User: How can a nanobody cover a largely helical surface where greasy side chains lie among charged ones that are costly to bury without a partner? My target is an Hpt domain-containing protein from Rhabdonatronobacter sediminivivens.

Target sequence: METSGNHSDEPGFCRESLEEFVSVMGEARASEWLDALAERLSSAFEDRNGDPSEIRNMAHSTVSRAGTLGFMELANRCAKLEQAITRRRNYVEELEDVRDEARRVMNVLSRLRVDLKREMRPDDD

Starting nanobody: EVQLVESGGGLVQPGGSLRLSCTASGMIDIIPSMGWYRQAPGNQRELAATIGLLGRITYADSVKGRFTISRDKNTVYLQMNSLKPEDTAVYYCHLRELNLGAEYLDYWGQGTQVTVSS

Predicted starting complex, target first:
Amino acid sequence: METSGNHSDEPGFCRESLEEFVSVMGEARASEWLDALAERLSSAFEDRNGDPSEIRNMAHSTVSRAGTLGFMELANRCAKLEQAITRRRNYVEELEDVRDEARRVMNVLSRLRVDLKREMRPDDD
Amino acid sequence: EVQLVESGGGLVQPGGSLRLSCTASGMIDIIPSMGWYRQAPGNQRELAATIGLLGRITYADSVKGRFTISRDKNTVYLQMNSLKPEDTAVYYCHLRELNLGAEYLDYWGQGTQVTVSS
Repeated sequence: METSGNHSDEPGFCRESLEEFVSVMGEARASEWLDALAERLSSAFEDRNGDPSEIRNMAHSTVSRAGTLGFMELANRCAKLEQAITRRRNYVEELEDVRDEARRVMNVLSRLRVDLKREMRPDDD
Repeated sequence: EVQLVESGGGLVQPGGSLRLSCTASGMIDIIPSMGWYRQAPGNQRELAATIGLLGRITYADSVKGRFTISRDKNTVYLQMNSLKPEDTAVYYCHLRELNLGAEYLDYWGQGTQVTVSS
């Protein structure tokens, strides 16, 4: 049994997860999921004074998609935000952590989407 | 930090076959493309074949139908059939990374010589 409980050992991104998703689900589905994540992150979590229940729901739905696509730090921060709201704690710090990581992931996705558009164009040889 | 280890080059007669392989190691984030470029004496380095994240393959016109690229995780292969003297070149493995800082990084192998005797 591998030792557990060491938080500093977990990678922020898991390339194997992304590549496995593409392999299993195919090009079209993978592209749709990456686009959907990018669109979610472009506007999610921006309102600090928003309804905590809505923020929790956004965090919850983002954990699975981000994790499946390999964005493990984003998934982890979203899980912590969801937990803080569920436990009725002050969640300002967790929300800022999610916003910071979402911005970084969005920057990566915006570049990756350009590359993927070129892959999907029929006129590219 | 990232290292590309190439193998499979050599000397063959026209009409022969070679299989190149390249394995990437190190801490690598997203790989939008991986593939092979080649450089003949006196020429610029040119694309031979690449494979993208979604599996799209691009071949140079001069190798279509004769070369086949494939990828298994961090390893890319180039099967070269029906080799011609014109294919004589140093073949370089190439990997393009998109890191989590949203920066592109390009990595090159040291090159492996392919010689097709006339």

Reply: Every binding outcome here, like every structure, comes from computation rather than measurement. Numbering runs sequentially along each chain, with no antibody scheme. Each variant makes substitutions in the parent sequence, meaning the best binder so far, and is compared with it.

User: How do L53N and L100F affect the favourability of binding?

Reply: It is predicted to fall sharply. In the parent, L53 rests against target L116 and L100 against target F13. The variant has no reliable pose; asparagine may forfeit hydrophobic contact, but either substitution could be responsible.

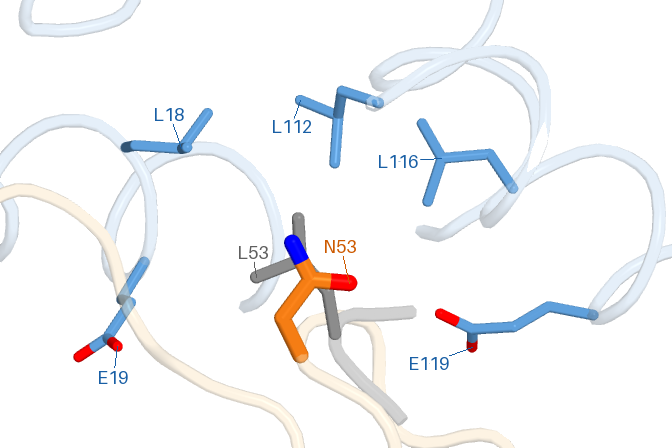
L53N on the parent's pose near target L112, L116 and E119, with the old side chain gray, the new orange and target residues blue. Here and below, any dashes link polar atoms that lie close in one sampled model; a bond that most other predictions lack is treated as absent in the text.

User: Does the I28L, I31E, L98Y variant bind better?

Reply: No, predicted binding declines greatly. The parent's I28 backbone and I31 meet target R15, while L98 lies against target V108, R111 and L112. Tyrosine might crowd that patch, though no dependable pose shows this.

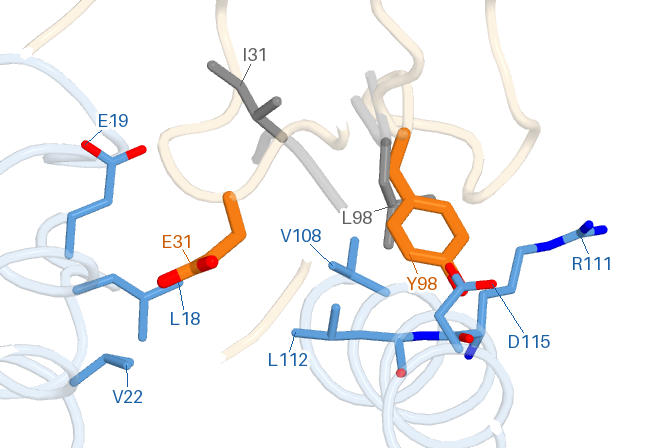
L98Y and I31E overlaid on the parent's pose, with target L18, E19, V108 and L112.

User: Is R56K with L100M an improvement or a regression?

Reply: A predicted improvement, and both enter the parent sequence. In CDR2, K56 keeps arginine's contacts with target E119 and R121, adding a hydrogen bond to the R118 backbone and a salt bridge to D123. In CDR3, M100 extends beyond target F13 to F71 and V108, perhaps because flexible methionine follows the hydrophobic surface. Either substitution may supply the gain.

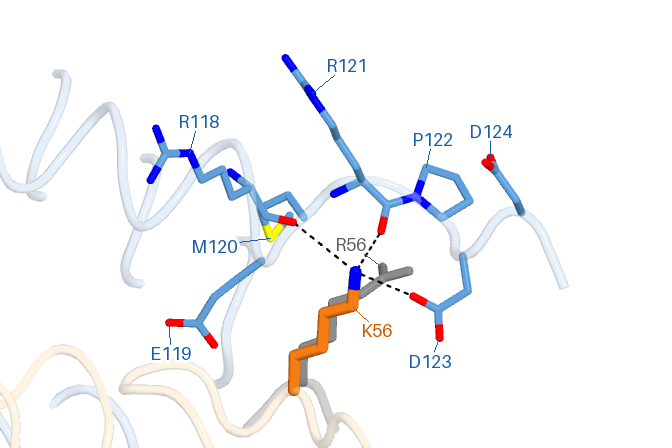
R56K beside target R118, E119, R121 and D123.

User: What do L53F and L105R do to binding?

Reply: It becomes far less favourable in the model. The pose shifts, with position 53 leaving target L116 and E119 for L112 and D115, and binder K56 losing hydrogen bonds to target E119 and R121. Position 105 makes no lasting contact before or after, but cannot be ruled out as the cause.

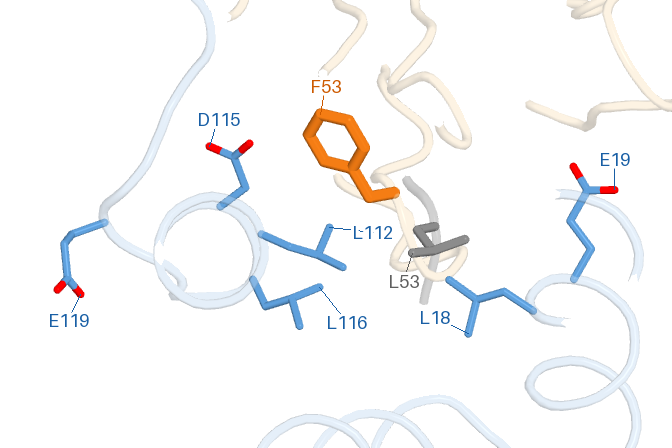
L53F among target L112, D115, L116 and E119.

User: Do G55D and E97R improve binding?

Reply: No, expected binding drops steeply, with no trustworthy pose. The parent's G55 backbone hydrogen-bonds to target E119, so aspartate there may be repelled. Binder E97 has no steady contact to explain its part.

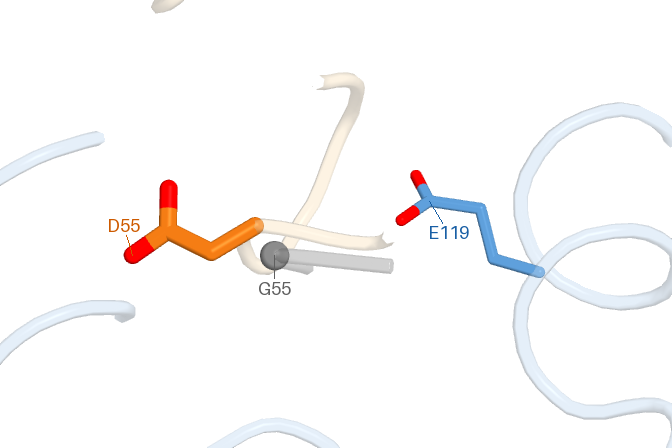
G55D placed on the parent's pose beside target E119.

User: Are M100S and A102Q a step forward or back?

Reply: A long step back in the prediction, leaving the pose uncertain. Serine probably cannot replace methionine against target F13, F71 and V108, and glutamine may be too large where alanine meets target N107 and V108.

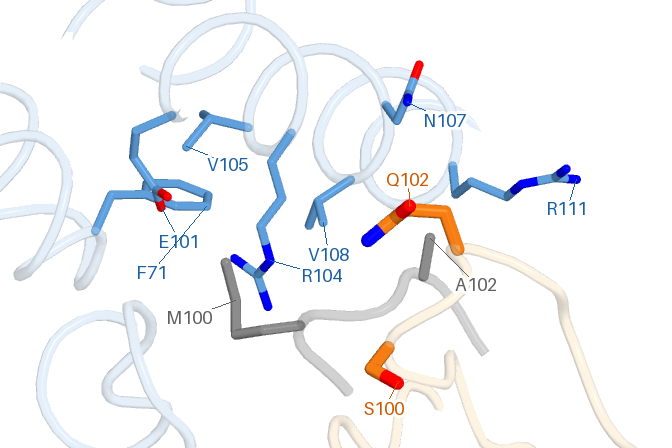
A102Q and M100S near target F71, N107, V108 and R111.

User: How does binding respond to D29S and N99D?

Reply: It is computed to be about the same, so the parent stays. Position 29 loses contact with target F13 but keeps its backbone hydrogen bond to target R15. Position 99 only grazes target V108 either way.

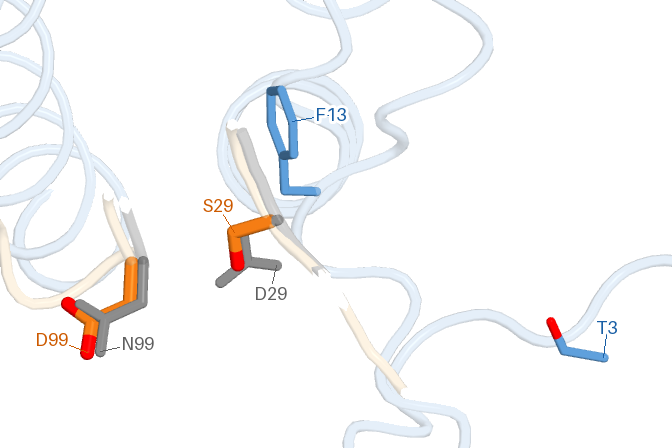
D29S and N99D with target T3 and F13.

User: Does combining L53F, L54Y and I57K improve on the parent?

Reply: Yes, predicted binding improves, and all three carry forward. F53 keeps target L116 and also reaches L18 and V22. Y54 retains leucine's contacts with target V22, E27, L116, E119 and M120, adding hydrogen bonds to S31 and the E27 backbone. Position 57 still has no steady partner. The rings plausibly fill this hydrophobic patch better, although L53F also appears in a much poorer variant, so its value may depend on its companions.

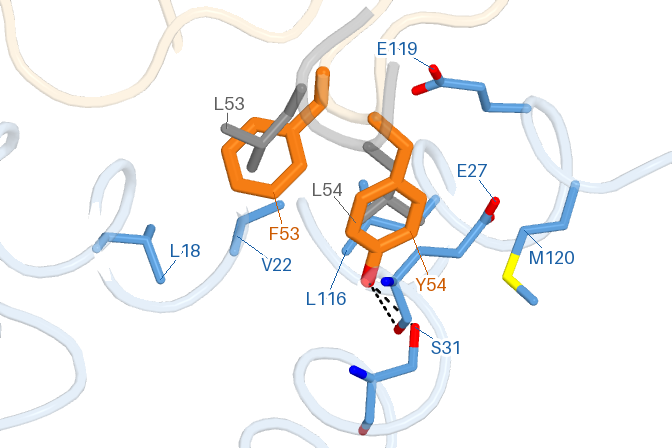
L54Y and L53F with target L18, V22, E27, S31 and L116.

User: Is the I28Q, I30V, G52K variant a gain or a loss?

Reply: A large predicted loss, without a credible pose. In the parent, I28 bonds through its backbone to target R15, I30 touches target F13 and L112, and G52 skims target E119. Valine may reach too little, or lysine may lack room.

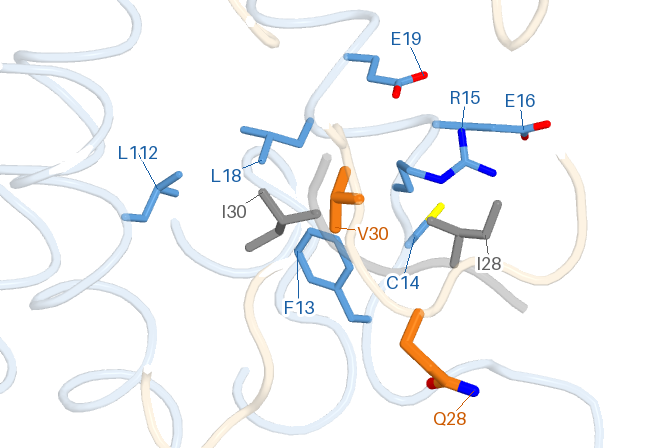
I30V and I28Q superimposed on the parent's pose near target F13, R15 and L112.

User: How does N99T affect favourability?

Reply: It is essentially unaffected in the model, and N99 stays. Threonine, like asparagine, just brushes target V108. Binder Y54 loses its hydrogen bond to target S31, suggesting that bond matters little.

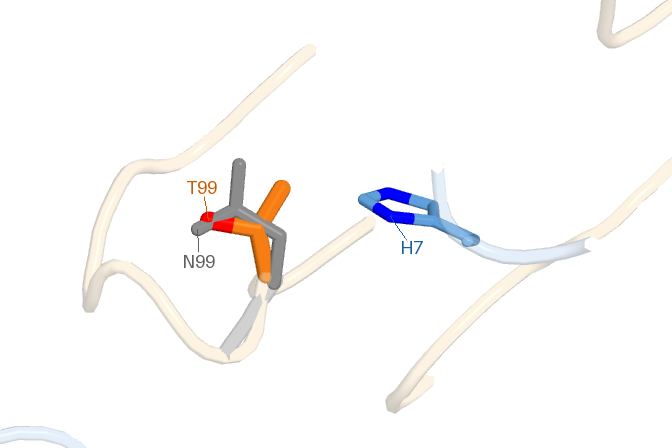
N99T with target H7.

User: Does P32S bind better than its parent?

Reply: No, predicted binding is on a par, so it is not kept. Proline scarcely reaches target D115 and E119, whereas serine hydrogen-bonds to D115. Other contacts rearrange, with binder F53 trading target L116 for L112, so gains and losses may cancel.

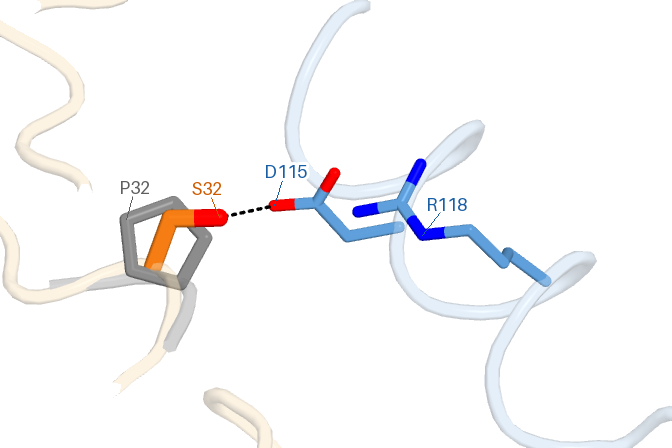
P32S near target D115 and R118.

User: Is F53W an improvement or a regression?

Reply: A large predicted regression. Tryptophan meets the same target residues, L18, V22, L116 and E119, so its own contacts do not explain this. Binder Y104 loses a hydrogen bond to the target's R111 backbone and packing against D115, hinting that the larger ring disturbs the wider fit.

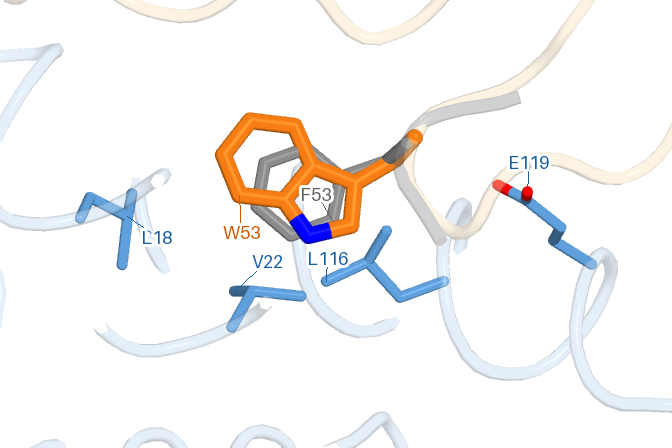
F53W among target L18, V22, L116 and E119.

User: What happens to binding with F53Y, K56D and L98I?

Reply: Its computed favourability plunges, and no pose is dependable. Tyrosine would bring a hydroxyl to target L18, V22 and L116, aspartate would put negative charge near target E119, and isoleucine would change the shape facing target V108 and L112. Any of these could contribute.

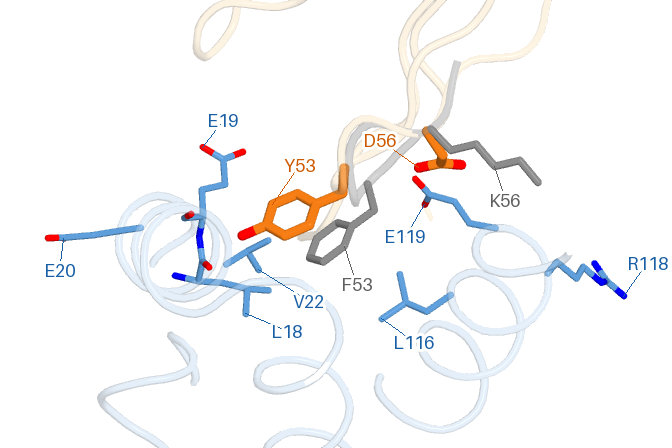
F53Y and K56D laid onto the parent's pose near target L18, V22, L116 and E119.

User: Does P32L improve binding?

Reply: Yes, modelled binding improves, and L32 joins the parent sequence. Leucine settles against target D115, which proline hardly reaches, while binder M100 gains target R104. Since serine's hydrogen bond brings no net gain here, filling space seems more useful, even though binder Y54 and Y104 lose hydrogen bonds to target S31 and R111 respectively.

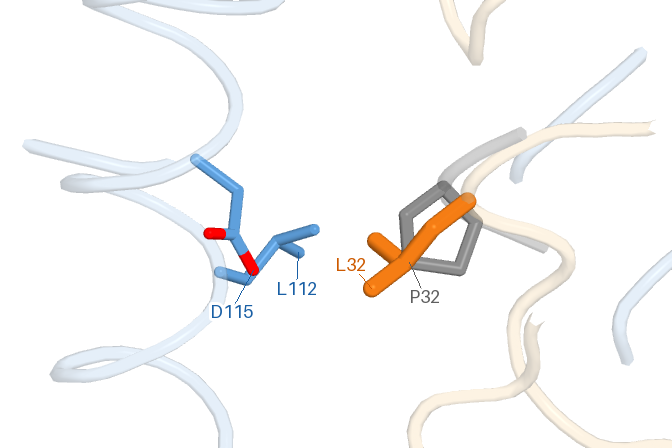
P32L beside target L112 and D115.

User: Is I30V with Y104E an advance or a setback?

Reply: A predicted setback. V30 keeps target F13 but loses L112. E104 forms a salt bridge with target R111, yet replaces tyrosine's hydrogen bond to target D115 with a nearby like charge. Repulsion and lost packing may outweigh the new bridge.

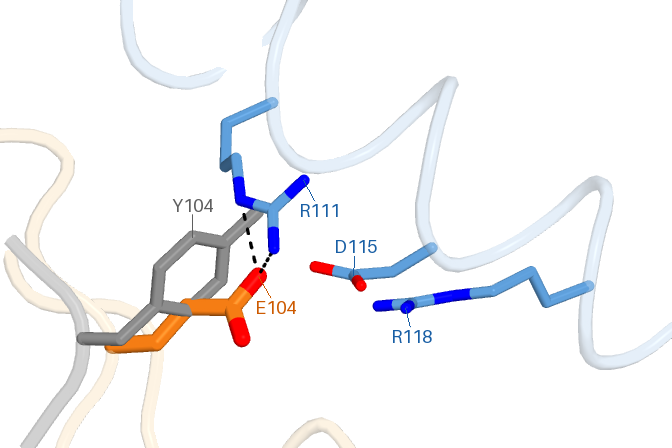
Y104E with target R111, D115 and R118.

User: How do G52R, G55L and Y104P affect favourability?

Reply: It goes far down in the prediction. R52 gains a salt bridge to target E119, but the binder backbone at 53, 54 and 55 stops hydrogen-bonding to that residue. P104 still touches target R111 but loses D115. The added charge pair apparently cannot repay those losses.

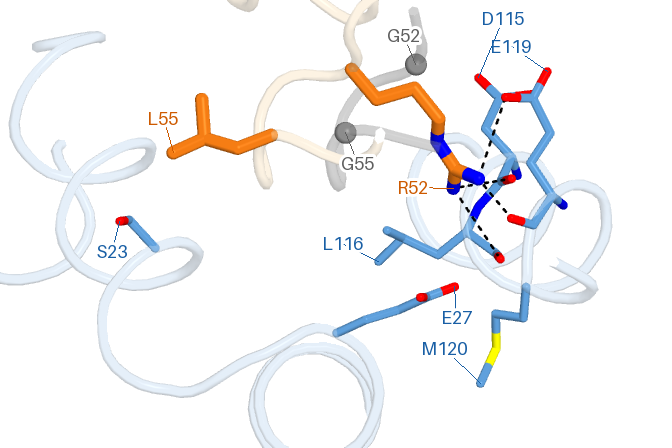
G52R and G55L near target S23, D115, L116 and E119.

User: Which design is best overall?

Reply: The one carrying P32L, L53F, L54Y, R56K, I57K and L100M. It has a confidently modelled interface and is predicted to bind far better than the start.

Final sequence: EVQLVESGGGLVQPGGSLRLSCTASGMIDIILSMGWYRQAPGNQRELAATIGFYGKKTYADSVKGRFTISRDKNTVYLQMNSLKPEDTAVYYCHLRELNMGAEYLDYWGQGTQVTVSS

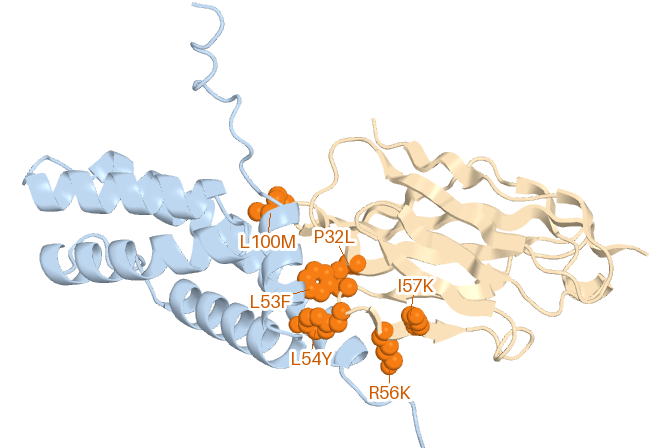
The final complex, with the target pale blue, the binder pale orange and side chains that differ from the start as orange spheres.

User: What does this target want from a binder?

Reply: The predictions favour fitted hydrophobic side chains surrounded by hydrogen bonds. In CDR2, that means F53 and Y54 over target L18, V22 and L116, with the backbone from 53 to 56, including G55, holding target E119, and K56 near target D123. In CDR1, aliphatic I30 and L32 cover target F13, L112 and D115, while the backbone holds target R15. In CDR3, L98, M100 and small A102 surround target V108, and Y104 spans target R111 and D115. Position 99 tolerates the small polar replacements tried.

The predictions disfavour tryptophan at 53. Less certainly, because these substitutions come in combinations, they also disfavour shortening 30 or 100, placing acids near target D115 or E119, and gaining a salt bridge at the expense of the backbone bonds to E119.